Interviewer: The starting design is a nanobody against a Flavobacteriaceae antitoxin of the TIGR02293 family.

Target sequence: MTAVSPLDFDSFENKGLLRYLNIDIPLRNMYDFIELSRNGIDKKALLHLAKTIDFDVKELSHVLNMSERTIQRYDLNKKLNTEASAKVLQLAKLYAKGENIFGDLSRFKSWMEHPSVALAMKKPKELLDTTFGFQLLNEELVRIEHGIFA

Starting nanobody: QVQLVETGGGLVQPGGSLRLSCTASGFSIINAFIYWVRQAPGKGLEWLSEILVLAGYISYADSVKGRFTISRDNAKNTLYLQMNSLQPDDTAVYFCAKDKNNKGPRDPDDLYWGQGTQVTVSS

The predicted pose of the binder on its target:
């Protein structure tokens, strides 16, 4: 229920948006995230993210709840709807957080691909099809972060 | 004071097995990135495996995947490296190491190192 100060972003959050989505827009607070979702993330940014985190179209289909055919048929400048755009931003933010905690992206990608005892032997990547899955992964990353830096 | 002590090295025949231990003091093996690294004669460091127990994260180099396995005894603050199907190319000094800052990339200057244990694989 109680969130860590969600209205503040540091320069890492902005670098994460550029690194993962190739979007050079300052994010100063959560309202900027909402506005970006409403304006829409284009397919070009989605594909940049997919390449960066090694997602194929089937995996994107699961995260976005969009068919593979629909994703493939979009032109590069086509805007995703608000719900799909929000999921793209959540995914990018999750990976940015994971990269920071694990020290590099390769470590975090590996962790996302392997069954975890803390997640009932599920692969973290398999949980990305629901908002509850995203919440569980964020909570697990917070636990790991606090354990490392305790 | 952070300290790591490797034990369990020795002489083994090709195809044999050996289990190395890395006992830590001054920190908990649960909360840190820990590495197994080896150095063959006249060669550079080869990063074999890394683990973050807290996250359930383990990674192996391709050269040892399937043959080497990390396990642990948290009560003894000890990691183990089970090495199977050993070949002469596995001859090296084996080290365990810990990140000084618990977060950094692999940088030999930013690690606490054990003294190493010699593994020799020969007929």
């Amino acid at each position: 229920m109680t969130a860590v100060s969600p209205l503040d972003f540091d320069s890492f959050e902005n670098k994460g948006l550029l690194r993962y989505l190739n979007i050079d827009i300052p994010l100063r607070n959560m309202y900027d995230f909402i506005e970006l979702s409403r304006n829409g993330i284009d397919k070009k940014a989605l594909l940049h993210l997919a390449k960066t985190i090694d997602f194929d179209v089937k995996e994107l289909s699961h995260v976005l709840n969009m068919s593979e055919r629909t994703i493939q048929r979009y032109d590069l400048n086509k805007k995703l709807n608000t719900e799909a755009s929000a999921k793209v931003l959540q995914l990018a933010k999750l990976y940015a957080k994971g990269e920071n905690i694990f020290g590099d992206l390769s470590r975090f990608k590996s962790w996302m691909e392997h069954p975890s005892v803390a997640l009932a032997m599920k692969k973290p990547k398999e949980l990305l099809d629901t908002t509850f899955g995203f919440q569980l992964l964020n909570e697990e990353l917070v636990r790991i972060e606090h354990g490392i830096f305790a | 004071q952070v300290q790591l002590v490797e034990t369990g090295g020795g002489l083994v025949q090709p195809g044999g097995s050996l289990r190395l231990s890395c006992t830590a003091s001054g920190f908990s093996i649960i909360n840190a990135f820990i590495y197994w690294v080896r150095q063959a004669p006249g060669k550079g460091l080869e990063w074999l495996s890394e683990i973050l127990v807290l996250a359930g994260y383990i990674s192996y180099a391709d050269s040892v995947k399937g043959r080497f396995t990390i396990s642990r005894d948290n009560a003894k603050n000890t990691l183990y490296l089970q090495m199977n199907s050993l070949q002469p190319d596995d001859t090296a000094v084996y080290f365990c190491a810990k990140d000084k800052n618990n977060k950094g990339p692999r940088d030999p200057d930013d690690l606490y190192w054990g003294q190493g244990t010699q593994v020799t694989v020969s007929s």

How does it sit on the target?

Designer: All structures and binding effects here are computed, not measured. Numbering runs sequentially along each chain, with no antibody scheme. The nanobody's CDR2 lies against a hydrophobic patch formed by target F102, I144 and I148, while CDR3 reaches target N100, I148 and F149. Residues from all three CDRs gather around target R107.

Interviewer: Binder E50 rests against that arginine and forms a salt bridge with it. Is E50Q a good or bad idea for binding?

Designer: A bad idea: predicted binding drops sharply, and no reliable pose emerges. Glutamine has nearly the same shape but no charge, so the salt bridge is probably what matters.

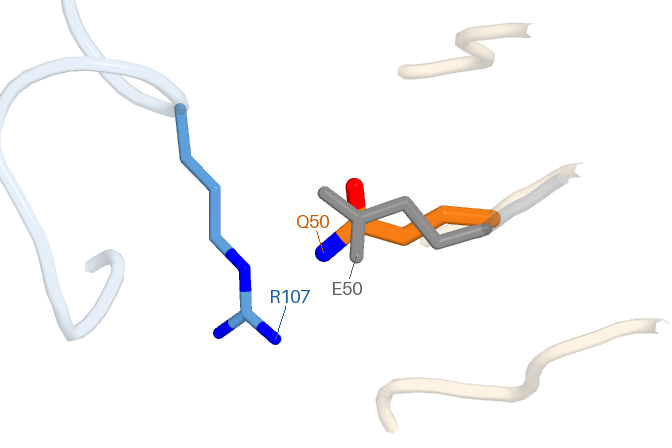
E50Q is overlaid on the parent pose near target R107, with the old side chain gray, the new one orange and the target blue. Throughout, dashed lines are the polar contacts of just the one model drawn; only those that persist from model to model count as bonds in the text.

Interviewer: Binder L54 touches target I144 and G147, and makes a backbone hydrogen bond to target R143. True or false: L54T strengthens binding.

Designer: False; modelled binding gets weaker. Threonine keeps the backbone bond and adds another hydrogen bond to R143, but loses the packing on I144 and G147. Hydrophobic contact seems worth more here than the extra polar bond.

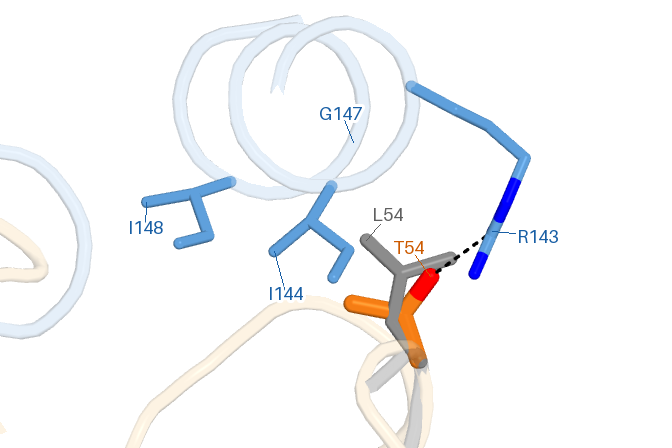
L54T is shown with target R143, I144, G147 and I148.

Interviewer: Binder Y57 lies against target F102 and R107. Would Y57L be an upgrade?

Designer: No, a large predicted downgrade, with no dependable pose. A flat ring can pack against both phenylalanine and arginine's planar tip, which leucine probably cannot imitate.

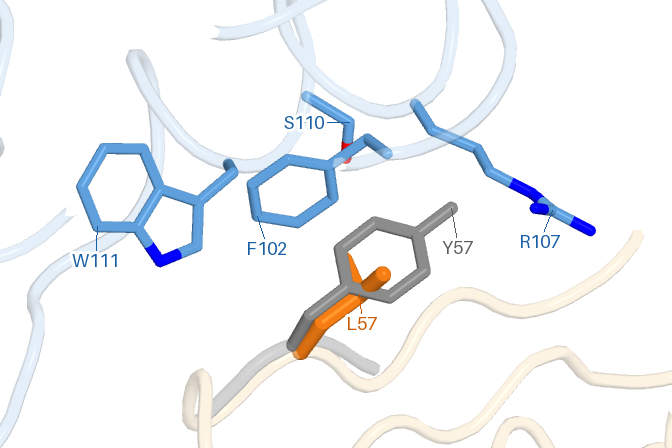
Y57L is overlaid on the parent pose beside target F102, R107, S110 and W111.

Interviewer: In CDR3, binder N102 leans on target I148. Is N102D bad news?

Designer: Yes, very bad news for predicted binding, and the candidate's placement is uncertain. The shape hardly changes, so the likely cost is putting a negative charge against a hydrophobic side chain.

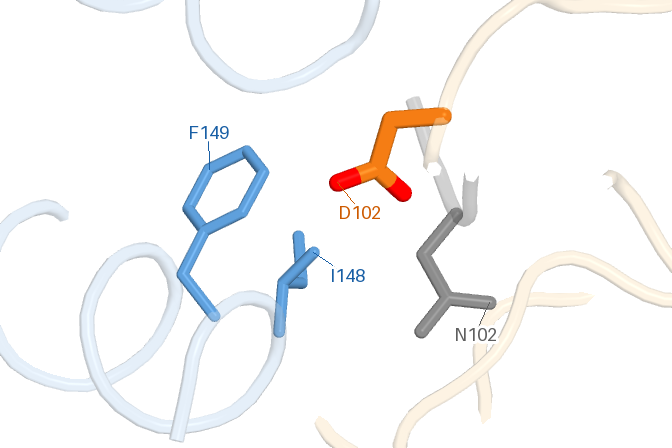
N102D is overlaid on the parent pose near target I148 and F149.

Interviewer: Binder K103 hydrogen-bonds to target N100 and packs against both it and target F149. Where does K103F stand relative to the parent sequence?

Designer: Far behind in predicted binding, without a trustworthy pose. Lysine offers a flexible carbon chain for packing and a polar tip, and a rigid ring may be a poor substitute for that combination.

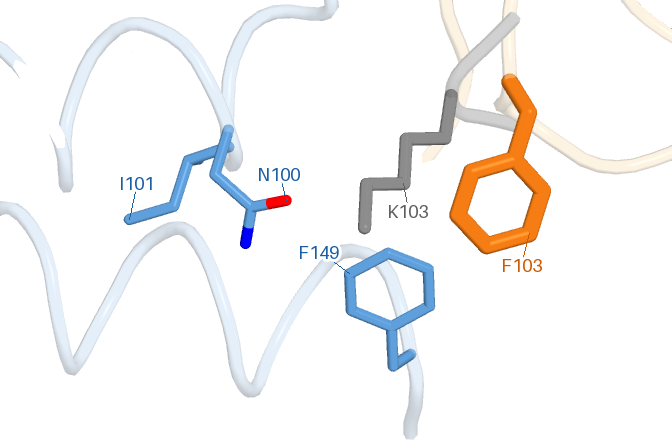
K103F is overlaid on the parent pose with target N100, I101 and F149.

Interviewer: Does K103I, replacing the same lysine beside target N100 and F149, compromise recognition?

Designer: Yes, computed recognition suffers badly, and again no pose is convincing. Both aromatic and branched hydrophobic replacements fare poorly, suggesting that lysine's reach, flexibility or charge matters.

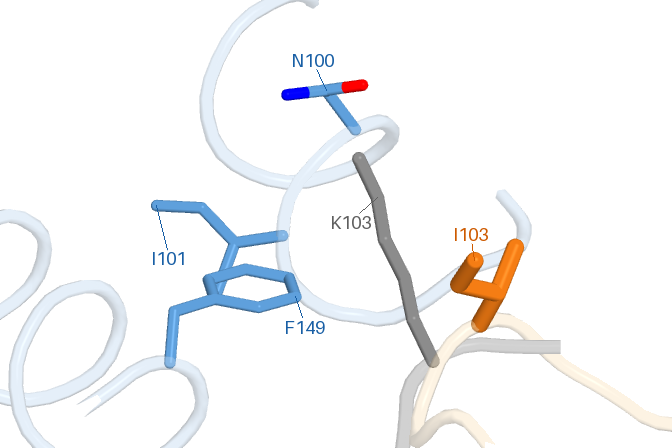
K103I is overlaid on the parent pose with target N100, I101 and F149.

Interviewer: Binder A55 nestles against target F102 and I144, with a backbone hydrogen bond to target W111. A55I: good idea or bad?

Designer: Bad; expected affinity falls steeply, and the complex has no clear arrangement. The surroundings are hydrophobic, but alanine probably fills the available space already.

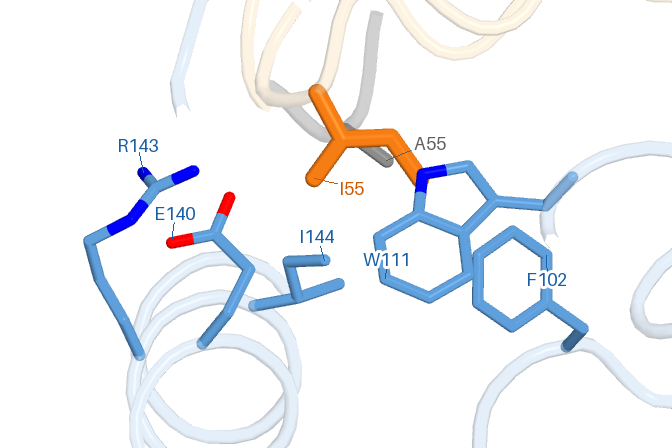
A55I is overlaid on the parent pose among target F102, W111, E140, R143 and I144.

Interviewer: Back to binder N102, against target I148. True or false: N102E strengthens binding.

Designer: False; predicted binding is much weaker, with no reliable pose. A longer acid fares poorly too, which supports the inference that negative charge is unwelcome here.

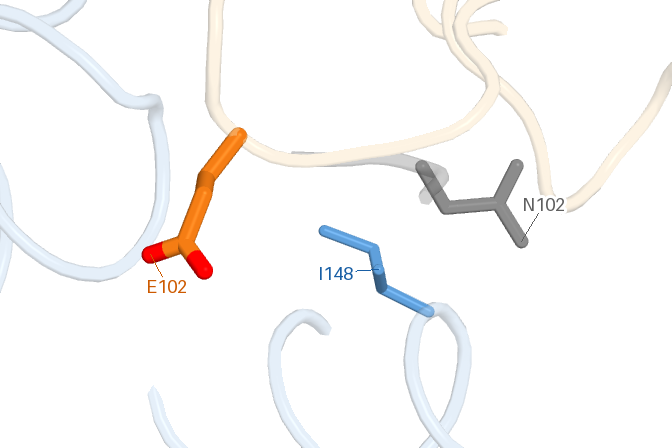
N102E is overlaid on the parent pose beside target I148.

Interviewer: In CDR1, binder Y35 hydrogen-bonds to target R107. Suppose Y35T goes in. Is that an upgrade?

Designer: Yes, a predicted upgrade, and this candidate becomes the parent sequence. Threonine only grazes R107, but binder D99 gains a salt bridge to that arginine, and binder R106 no longer holds its positive charge close by. Binder N102 also gains a hydrogen bond to the backbone of target I101 and packing on target F149. In this sequence, the smaller residue may let CDR3 settle more favorably.

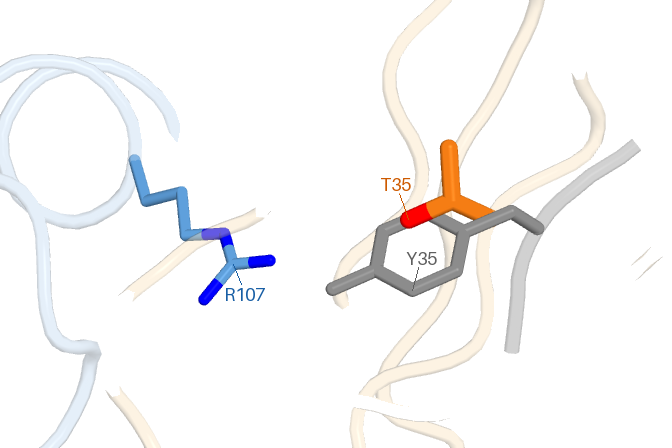
Y35T is shown with target R107.

Interviewer: Binder F33 packs against target F102 and R107. Is F33W bad news?

Designer: No, it's good news for modelled binding, and the change is carried forward. Tryptophan touches the same residues, perhaps covering them better with its broader ring. CDR3 contacts shift too: binder N102 trades target I101 and F149 for packing on target I148 and a hydrogen bond to its backbone. Binder P105 gains a backbone hydrogen bond to R107, while the salt bridge from binder D99 disappears.

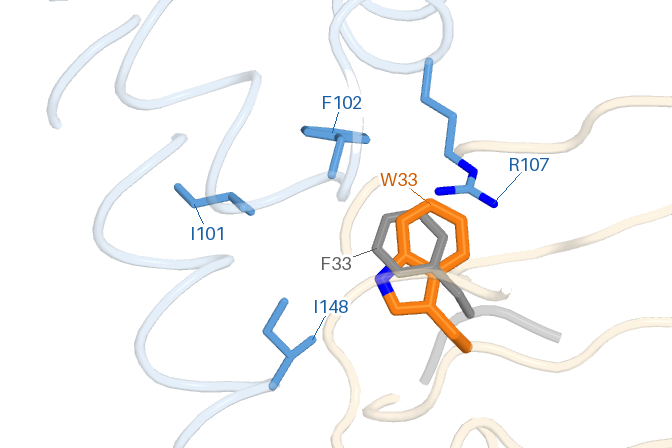
F33W is shown with target I101, F102, R107 and I148.

Interviewer: Binder N101 only brushes target F149. Where does N101L stand against the parent sequence, now F33W/Y35T?

Designer: Behind it in predicted binding. Leucine makes just as little contact, and binder R106 loses a hydrogen bond to the backbone of target G103. The effect may be indirect, since the leucine's own contacts don't explain it.

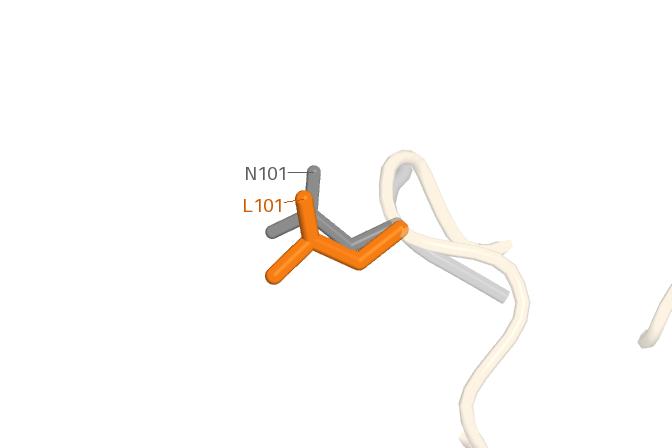
N101L is shown in close-up.

Interviewer: Binder L52 rests on target I148. Does L52I compromise recognition?

Designer: Yes, severely, according to the prediction. Isoleucine packs on target F102 instead. Binder N102 gains contact with target F149, but binder L54 leaves target I144, and binder P105 and R106 lose their hydrogen bonds to the target. Moving the branch nearer the backbone seems to disturb the fit of both CDR2 and CDR3.

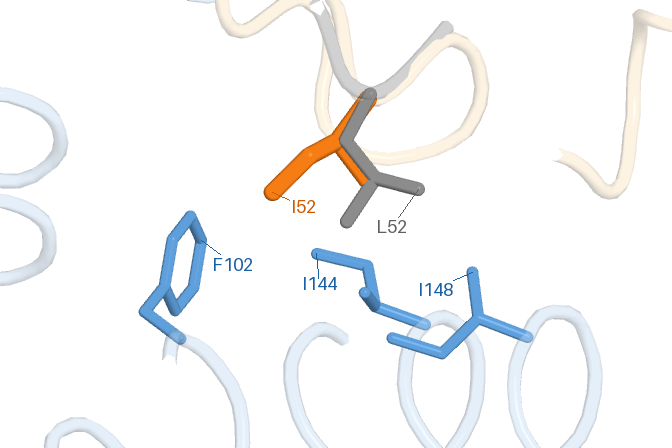
L52I is shown with target F102, I144 and I148.

Interviewer: Binder L54 still touches target I144 and G147, with its backbone bond to target R143. Is L54I a good or bad idea?

Designer: A good idea: predicted affinity rises, and L54I joins the parent sequence. Isoleucine keeps the R143 bond and the I144 packing but loses G147. Its shape may suit I144 better, though the contacts alone don't account for the gain.

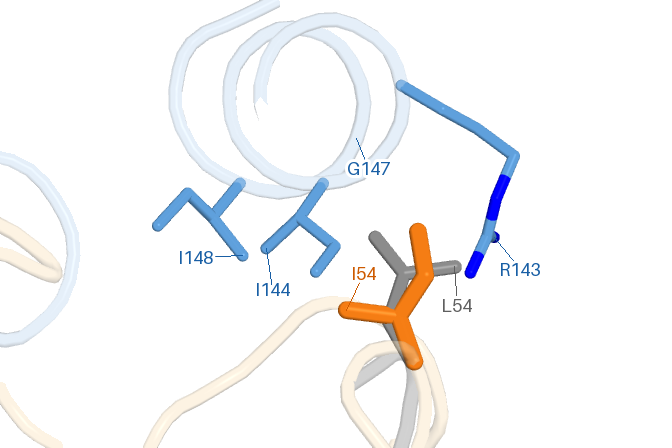
L54I is shown with target R143, I144, G147 and I148.

Interviewer: With that in place, binder N101 still hardly reaches target F149. True or false: N101L strengthens binding now.

Designer: False; computed binding is essentially unchanged, so asparagine stays. Leucine remains at the margin, and binder N102 loses its packing on target I148. In neither background does the added hydrophobic surface appear to find a useful partner.

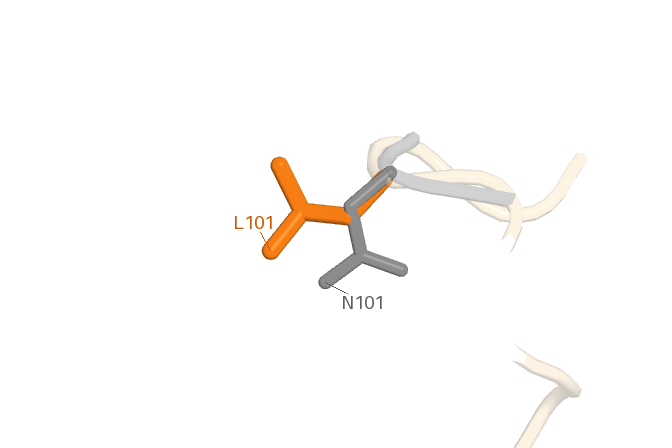
N101L is shown in close-up.

Interviewer: Binder T35 now has no consistent contact with the target. Would restoring tyrosine, T35Y, be an upgrade?

Designer: No, the prediction is more of a wash, and threonine stays. Tyrosine only skims target R107, without its earlier hydrogen bond, while that arginine loses packing from binder E50 and the backbone bond from binder P105. Threonine's earlier advantage apparently depends on the surrounding sequence, which now includes F33W/L54I.

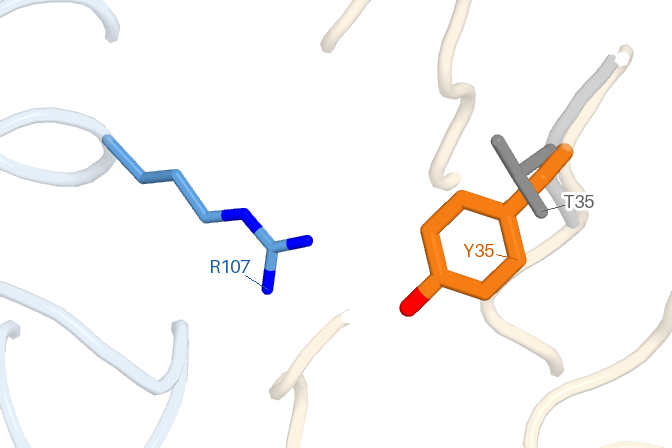
T35Y is shown with target R107.

Interviewer: Binder Y57 now lies against target F102, R107 and W111. Is Y57A bad news?

Designer: Yes, predicted binding is far weaker, so tyrosine stays. Alanine scarcely reaches F102 and W111. Binder N102 lets go of target I148, and binder K103 of target F149. Binder W33 and N102 gain hydrogen bonds to the target backbone, and binder D99 regains its salt bridge to R107, but these apparently cannot make up for the lost packing.

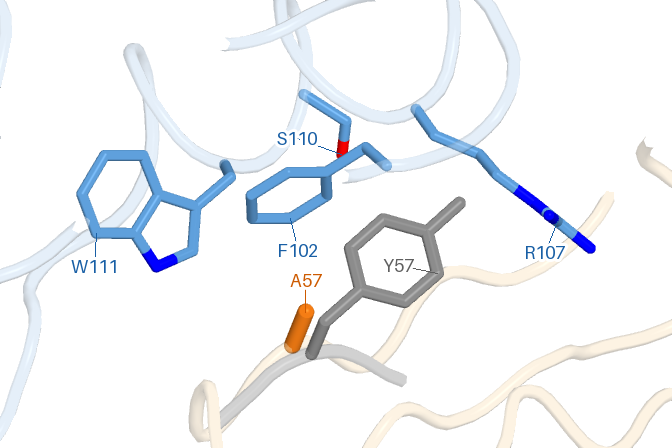
Y57A is shown with target F102, R107, S110 and W111.

Interviewer: Which candidate ranks best overall?

Designer: F33W/Y35T/L54I, which has a confidently modelled interface and far better predicted binding than the start.

Its sequence is: QVQLVETGGGLVQPGGSLRLSCTASGFSIINAWITWVRQAPGKGLEWLSEILVIAGYISYADSVKGRFTISRDNAKNTLYLQMNSLQPDDTAVYFCAKDKNNKGPRDPDDLYWGQGTQVTVSS

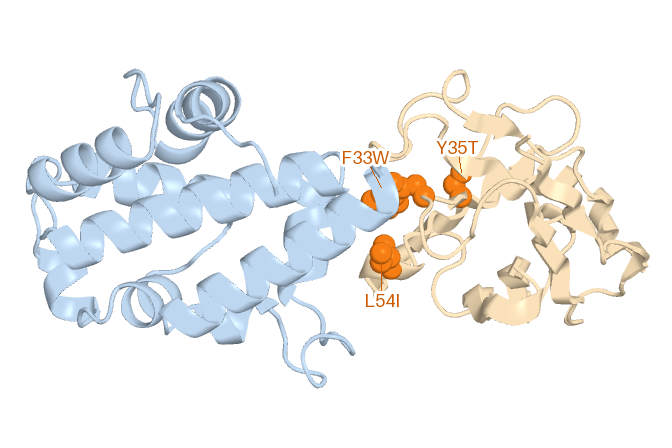
The whole final complex is shown with the target pale blue, the binder pale orange and the side chains that differ from the start as orange spheres.

Interviewer: So what does this target want from a binder?

Designer: The predictions favor surrounding target R107 with an acid at binder position 50 and aromatic rings at 33 and 57, where tryptophan and tyrosine also cover target F102. Binder P105 adds a backbone hydrogen bond to the arginine.

On the hydrophobic patch, they favor precise shapes in the binder: leucine at 52 against target I148, isoleucine at 54 against target I144, and a small alanine at 55. Backbone hydrogen bonds tie that stretch to target R143 and W111. In CDR3, they favor neutral asparagine at 102 beside target I148 and lysine at 103 along target F149. Threonine at binder position 35 helps in the starting sequence but is about level with tyrosine later.

They argue against neutralizing binder E50, removing the ring at 57, or putting threonine at 54, isoleucine at 52 or 55, an acid at 102, or phenylalanine or isoleucine at 103. Leucine at 101 offers no predicted benefit. Added hydrophobic bulk seems to pay only where its shape fits the target's surface.